The starting design is an antibody Fv, made of a heavy chain (HC) and a light chain (LC), that finds no reliable position on its target, an ATP-cone domain-containing protein from the DPANN group. All structures and binding changes here are computed, and none is measured.

Target: MVKVVKKGGKKEAFVPKKIRTSVQMAAKEAGMAPRQIGDLIEDVAEPVIKLYSKRRVVKTADLRRSLLGRLDRKAKKVSAAWRRHERKRKKK

Starting design: VH: EVQLVESGPGLVQPSQSLSITCTVSGFSLTDKQKHWVRQSPGKGLEWLGVIFSSGLKMYNAAFISRLSITKDNSKSQVFFKMNSLQPNDTAVYYCDRNFSYDISDDYWGQGTLVTVSA VL: DVLMTQSPLSLPVSLGDQASISCRSSQTLYDSNGGNYLEWYLQKPGQSPKLLIYKVSNHEYGVPDRFSGSGSGTDFTLKISRVEAEDLGVYYCFQDFFTPPTFGGGTKLEIK

Here is the predicted structure of the unmutated complex.
């Protein structure tokens, strides 16, 4: 049973669908067409899910760094959209 | 062998709903996204929507108010539902497996003709 | 929606001829990371469309070398160096860079 450790030490269940959804939403907001989004899920979300699904505990920061590192190489407009969303949430 | 087979009603009365089932074999439904496309004499080929491997969906804005795409991975089936059909919705409806740029990833069903009576 | 304009609408040929089909998009399909998101499909009589070419010039599995794609940005071309009977049908260009993805109106390759 994989656990995600958030900032502040709180633990939550590791939910692969949440990772896929986050990538999809960022890609959609970046204006990607459906097949590009599908390719991005296969090339970014799935490898990260596979890598971290074997661990008992995963830090949110490590998960975020892995996803954004892959997005920065594969689709810069998507990683920019992701970071833009993070900035908006901090102001609220 | 990869196959996609559409099963639909053939004839639909105006204002009724259309339901089409795409049954897939030869690959895991959890691996690839499934697209729906139709082909009509008036509008040619039109992309309608997609269900991603995650279960999330995107729809063509022109159809979003009346379109629903779902799936059942255990049955290897994708379901297409469109409400409020009119005669100009007469078309051949296809389900299509998402391709990647790897060998043999692009597969279309043979299509199912849906006729909306006048 | 991105408009995909094909020409000619009908292309009569003799077997063995070279054929050339043009596709123009109303917006650039070029992405600095992914290249051009332009595809070609062939629909033979009574069949569903089948992918021939993706990302402008790459062959789908089983597509003969006599097919070649070229172009960038908004202007794209599909060429058939020596038309065979199995090549007859309707050719569609397709973009999947913008939502909704859109098809061209088709070019019918037919015998004179």
């Amino acid at each position: 049973m994989v656990k995600v450790v958030k900032k502040g030490g709180k633990k939550e269940a590791f939910v692969p669908k949440k990772i896929r959804t986050s990538v999809q939403m960022a890609a959609k907001e970046a204006g990607m067409a459906p097949r590009q989004i599908g390719d991005l899920i296969e090339d970014v979300a799935e490898p990260v899910i596979k890598l971290y699904s074997k661990r008992r505990v995963v830090k949110t920061a490590d998960l975020r760094r892995s996803l954004l590192g892959r997005l920065d190489r594969k689709a810069k407009k998507v990683s920019a959209a992701w970071r833009r969303h993070e900035r908006k949430r901090k102001k609220k | 062998e990869v196959q996609l087979v559409e099963s639909g009603p053939g004839l639909v009365q105006p204002s009724q709903s259309l339901s089409i089932t795409c049954t897939v074999s030869g690959f895991s439904l959890t691996d690839k996204q499934k697209h729906w496309v139709r082909q009509s004499p008036g509008k040619g080929l039109e992309w309608l929507g997609v269900i991603f491997s995650s279960g999330l969906k995107m729809y063509n804005a022109a159809f979003i108010s009346r379109l629903s795409i779902t799936k059942d991975n255990s049955k290897s089936q994708v379901f297409f539902k469109m409400n409020s059909l009119q005669p100009n919705d007469t078309a051949v409806y296809y389900c299509d497996r998402n391709f990647s740029y790897d060998i043999s990833d692009d597969y279309w069903g043979q299509g199912t003709l849906v006729t909306v009576s006048a | 929606d991105v408009l995909m304009t094909q020409s000619p609408l009908s292309l009569p040929v003799s077997l063995g001829d070279q054929a050339s089909i043009s596709c123009r998009s109303s917006q650039t399909l070029y992405d600095s990371n992914g290249g051009n998101y332009l595809e070609w499909y062939l629909q033979k009589p009574g069949q569903s469309p089948k992918l021939l070419i993706y990302k402008v010039s790459n062959h789908e599995y089983g597509v003969p070398d006599r097919f070649s794609g070229s172009g960038s940005g908004t202007d794209f071309t599909l060429k058939i160096s020596r038309v065979e009977a199995e090549d007859l049908g309707v050719y569609y260009c397709f973009q999947d860079f913008f939502t909704p993805p859109t098809f061209g109106g088709g070019t019918k390759l037919e015998i004179k």

Numbering runs sequentially along each chain. Each design is built from, and compared with, the reference, meaning the best design so far.

What does HC N98P do in CDR-H3, where the asparagine has no contacts that can be assigned?

Prediction: Binding is predicted to strengthen greatly, and this design becomes the reference. The Fv now has a defined pose, with the proline against target R35. Proline restricts the backbone, so it may hold the loop in a shape that fits the target.

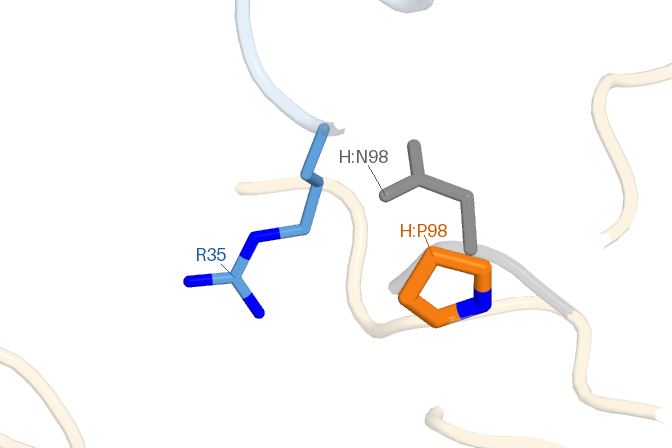
HC N98P beside target R35, with the old side chain gray, the new one orange and the target blue. Each close-up shows one of several predicted models, with close polar atoms joined by dashes; the text goes by what most predictions agree on, which may be fewer bonds.

What happens when HC Q33N, L56I and R97E are combined? HC Q33, in CDR-H1, touches target G38 and hydrogen-bonds to R35, D39 and E42. HC L56, in CDR-H2, lies against target R20 and Q24, while HC R97, in CDR-H3, forms a salt bridge with target E42.

Prediction: The design scores far below the reference. In a shifted pose, the isoleucine meets target T21, Q24 and M25, but the asparagine only grazes G38 and the glutamate has no lasting partner. Shortening the amide and reversing the charge near target E42 are both plausible costs.

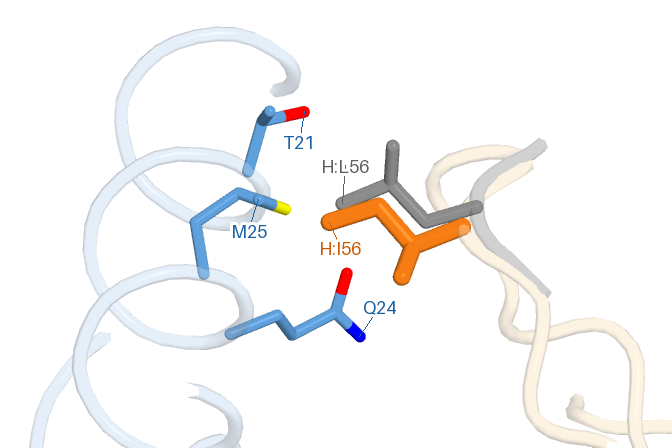
HC L56I with target T21, Q24 and M25.

How does LC F97L fare in CDR-L3, where the phenylalanine brushes the target loop at G31 and A33?

Prediction: The design scores level with the reference, which stays. Leucine brushes the same residues and target Q36, so the aromatic ring seems to add little.

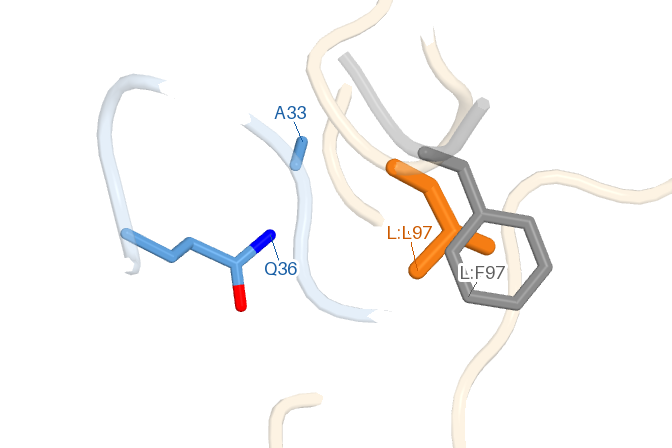
LC F97L with target A33 and Q36.

What about LC H59L, at a CDR-L2 position with no consistent target contact?

Prediction: Predicted binding is essentially unchanged, and the substitution is left behind. Leucine makes no lasting contact either. A few HC contacts drop out at no evident cost.

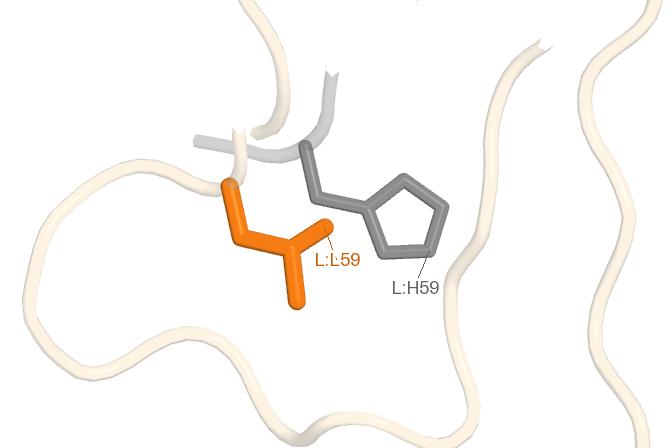
LC H59L, with no target residue near enough to draw.

What comes of pairing LC D31E with LC F97L? The CDR-L1 aspartate forms a salt bridge with target K77, and the phenylalanine lightly touches G31 and A33.

Prediction: The predicted effect is neutral, so the reference holds. Glutamate only skims target K77, while leucine skims G31, M32, A33 and Q36. The salt bridge appears dispensable, as exposed ion pairs often are.

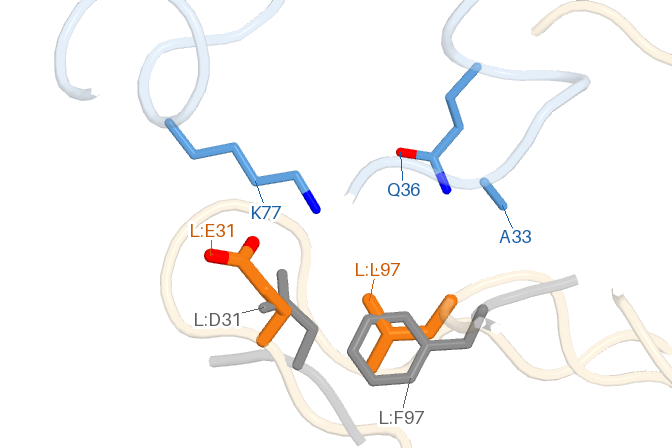
LC D31E and F97L with target A33, Q36 and K77.

Does HC K57T matter, given that this CDR-H2 lysine just grazes target Q24?

Prediction: It scores about the same as the reference and is not kept. Threonine grazes the same residue, suggesting that lysine's length and charge contribute little in this pose.

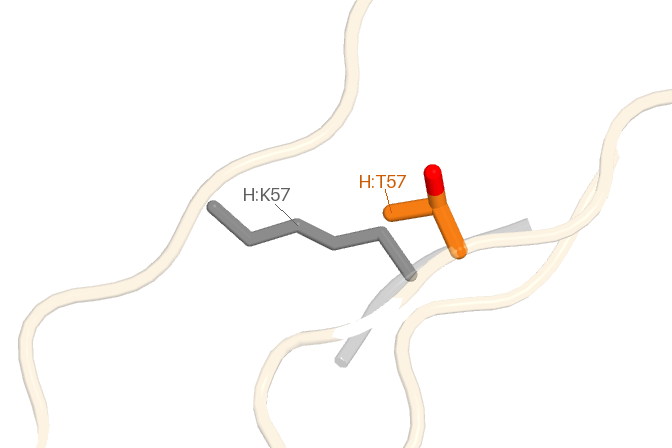
HC K57T, with no target residue within drawing range.

What if HC Q33N is joined by HC F52V? The glutamine hydrogen-bonds along the target helix from R35 to E42, and the CDR-H2 phenylalanine rests on target Q24, I37, G38 and I41.

Prediction: The pair is predicted to destabilize the complex severely and is discarded. No dependable pose remains. Both side chains shrink and may fall short of their partners, though their effects cannot be separated.

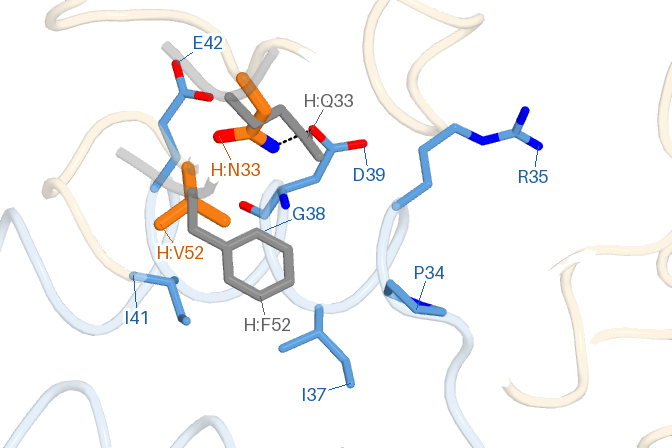
HC Q33N and F52V with target P34, R35, I37, G38, D39, I41 and E42.

How does LC D96R play out? This CDR-L3 aspartate lies against target R35 in a salt bridge, and its backbone hydrogen-bonds to Q36.

Prediction: The predicted effect is strongly negative, and the reference stays. The Fv loses its defined pose, probably because a long, positive side chain repels and crowds target R35.

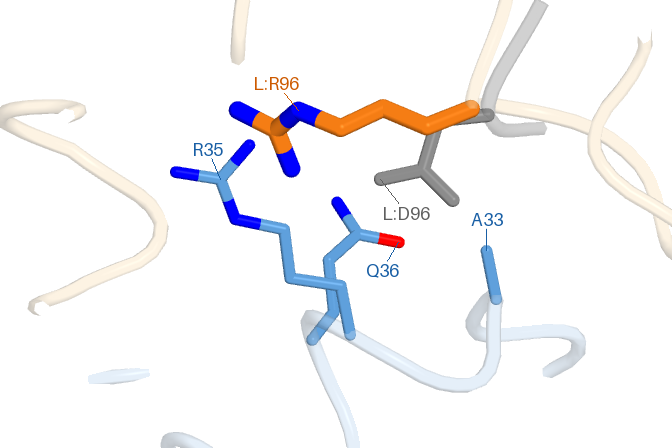
LC D96R with target A33, R35 and Q36.

What follows from HC F52L and S53D with LC T99V? HC F52 covers target Q24, I37, G38 and I41, its neighbor HC S53 touches target E42, and LC T99, in CDR-L3, touches target P34.

Prediction: This design scores above the reference and replaces it. The pose shifts, with leucine on target Q24 and I37, aspartate hydrogen-bonded to Q24, and valine against A33. HC Q33 trades its contacts with target R35, G38 and D39 for P34, which HC V50 also meets. The gain may come from this reseating around a nonpolar patch, but no single substitution can claim it.

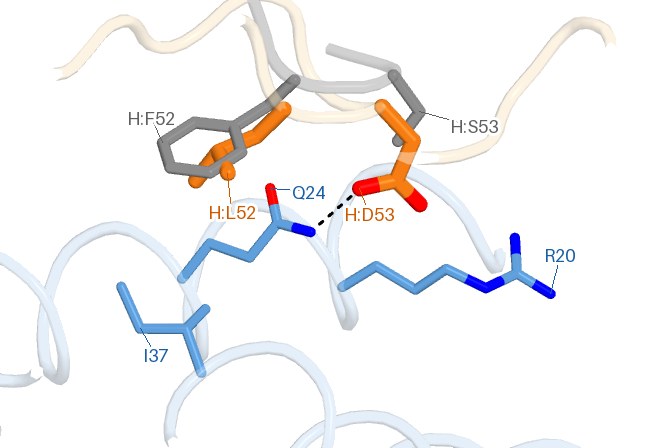
HC F52L and S53D with target R20, Q24 and I37.

What do HC S100H and Y101P do alongside LC F98L? In CDR-H3, the serine has no regular partner and the tyrosine leans on target E42. The CDR-L3 phenylalanine brushes target A33.

Prediction: Binding is predicted to weaken sharply, so none is kept. Histidine reaches target D39, proline has no lasting contact, and leucine still brushes A33. The pose moves, taking HC Q33 and H35 off target P34 and bringing HC D53 near the like charge of target E42. A reshaped CDR-H3 could be responsible.

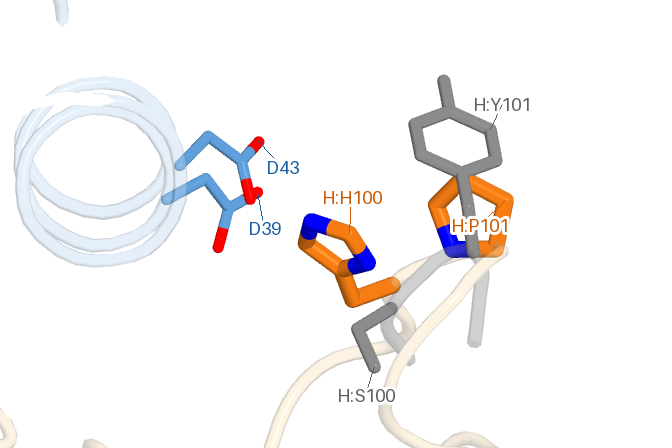
HC S100H and Y101P with target D39 and D43.

What is the effect of HC L52V and F99K with LC Y37L? HC L52 sits on target Q24 and I37. HC F99, in CDR-H3, lies against target R35 and hydrogen-bonds to it through the backbone. LC Y37, in CDR-L1, contacts target R35 and Q36.

Prediction: The design falls far below the reference and is dropped. Its pose is uncertain. Removing the aromatic rings beside target R35 while adding a positive charge is a likely cause, and valine may again be too short.

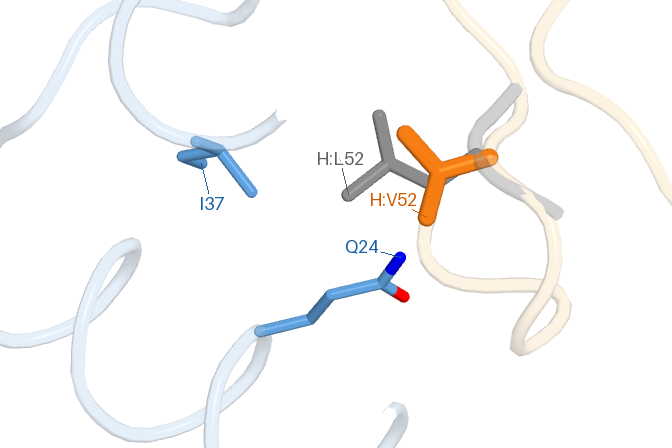
HC L52V with target Q24 and I37.

How do HC L56I and LC F97L behave together? In the current pose, the leucine contacts target Q24 and M25, and the phenylalanine contacts Q36.

Prediction: The pair is predicted to stabilize the complex, and both pass into a new reference. Each side chain keeps the same partners, so the contacts do not explain the gain. LC F97L was neutral in the earlier pose and HC L56I appeared in a much poorer design, so context may matter.

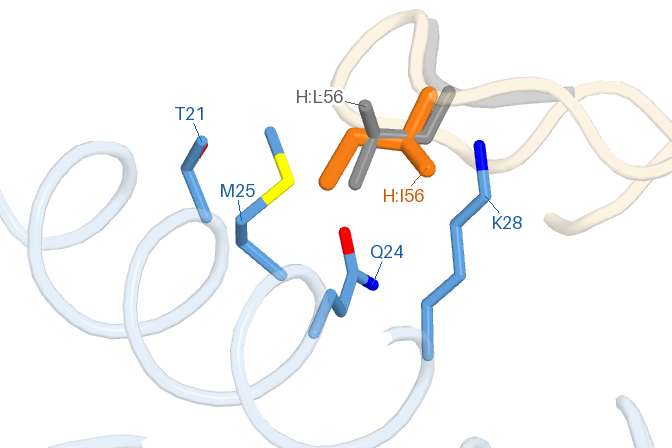
HC L56I with target T21, Q24, M25 and K28.

What about HC Q33K and M58Y with LC F98W? The glutamine rests on target P34 and hydrogen-bonds to its backbone, the CDR-H2 methionine contacts target K28, P34 and I37, and the phenylalanine skims A33.

Prediction: The predicted effect is heavily negative, leaving the reference in place. No clear pose emerges. Added charge and bulk may disrupt the fit around target P34.

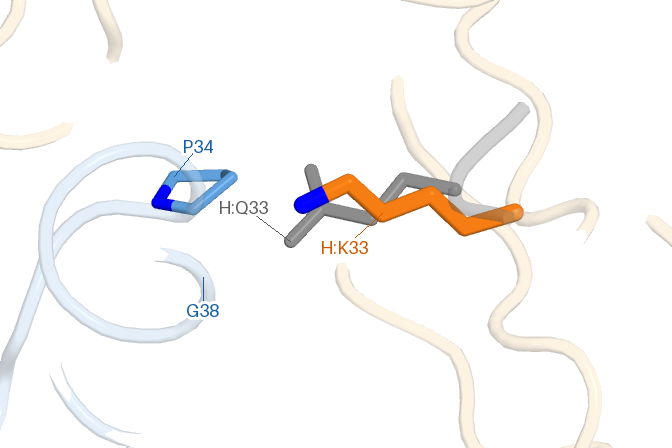
HC Q33K with target P34 and G38.

What happens with HC D53L, K57G and S100E? The aspartate hydrogen-bonds to target Q24, the lysine's backbone bonds to target K28, and the serine grazes R35.

Prediction: Together they are predicted to weaken binding greatly and are set aside. The Fv no longer settles on the target. Leucine's side chain cannot hydrogen-bond and glycine may loosen CDR-H2, but the cause is not isolated.

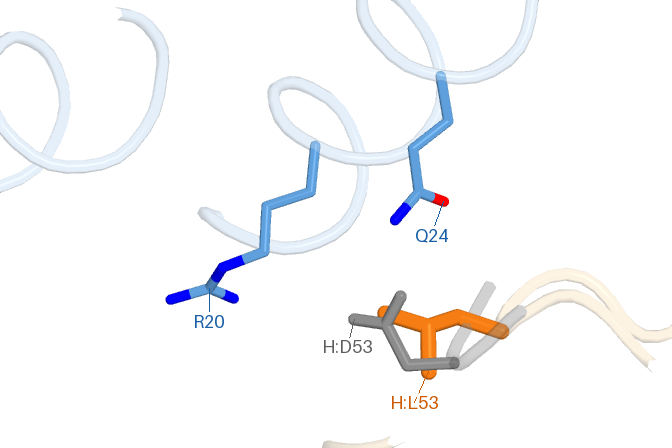
HC D53L with target R20 and Q24.

How do HC K32N and D102Y fare with LC D96Y? The CDR-H1 lysine brushes target E42, the CDR-H3 aspartate has no steady partner, and LC D96 forms its salt bridge with target R35.

Prediction: The design scores on a par with the reference, which is retained. Asparagine has no lasting contact, while HC Y102 touches target E42 and hydrogen-bonds to D43. LC Y96 lies against target R35 without a salt bridge. Either a neutral ring serves there, or the new contacts offset the loss.

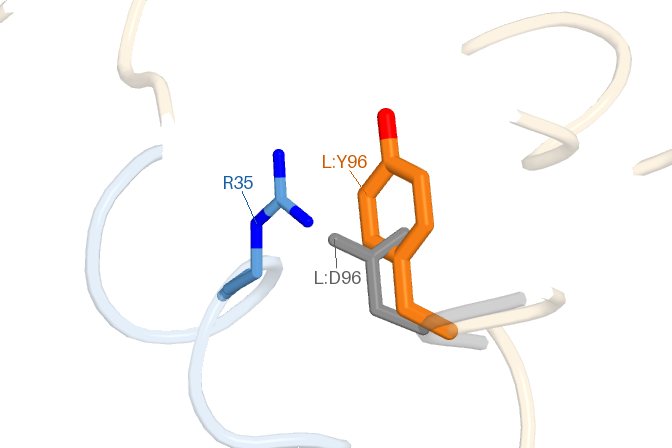
LC D96Y with target R35.

The best design overall carries HC F52L, S53D, L56I and N98P with LC F97L and T99V. It scores far above the start and has a well-defined predicted interface.

Its sequence: VH: EVQLVESGPGLVQPSQSLSITCTVSGFSLTDKQKHWVRQSPGKGLEWLGVILDSGIKMYNAAFISRLSITKDNSKSQVFFKMNSLQPNDTAVYYCDRPFSYDISDDYWGQGTLVTVSA VL: DVLMTQSPLSLPVSLGDQASISCRSSQTLYDSNGGNYLEWYLQKPGQSPKLLIYKVSNHEYGVPDRFSGSGSGTDFTLKISRVEAEDLGVYYCFQDLFVPPTFGGGTKLEIK

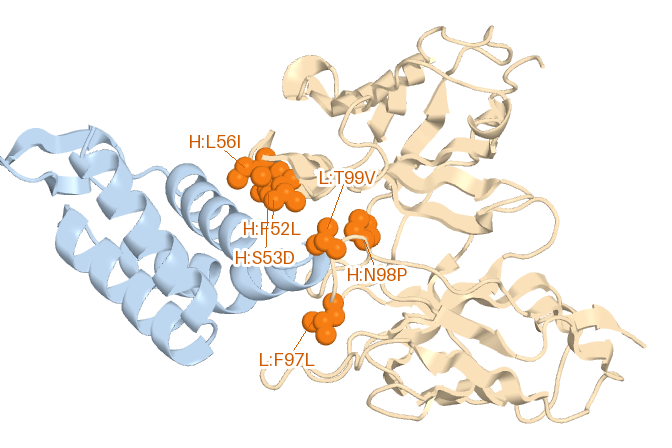
The whole complex, with the target pale blue, the binder pale orange and the side chains that differ from the start as orange spheres.

The predictions favor a binder that surrounds target R35 with aromatic and acidic side chains, here HC F99 and LC Y37, E39 and D96, while LC K55 pairs with target D39. Target P34 suits close packing from HC Q33, H35, V50 and M58, with the glutamine also bonding to its backbone. Along target T21 to K28, they favor medium-sized aliphatic residues at HC 52 and 56 and hydrogen-bonding ones at HC 53 and 54. Aliphatic LC L97 and V99 cover target Q36 and A33.

Proline at HC 98 has the clearest individual support, and positive charge at LC 96 is the clearest thing to avoid, although tyrosine there is tolerated in combination. Replacing HC Q33, shrinking HC 52 to valine and removing the rings around target R35 also look unfavorable, though each was tried only alongside other substitutions.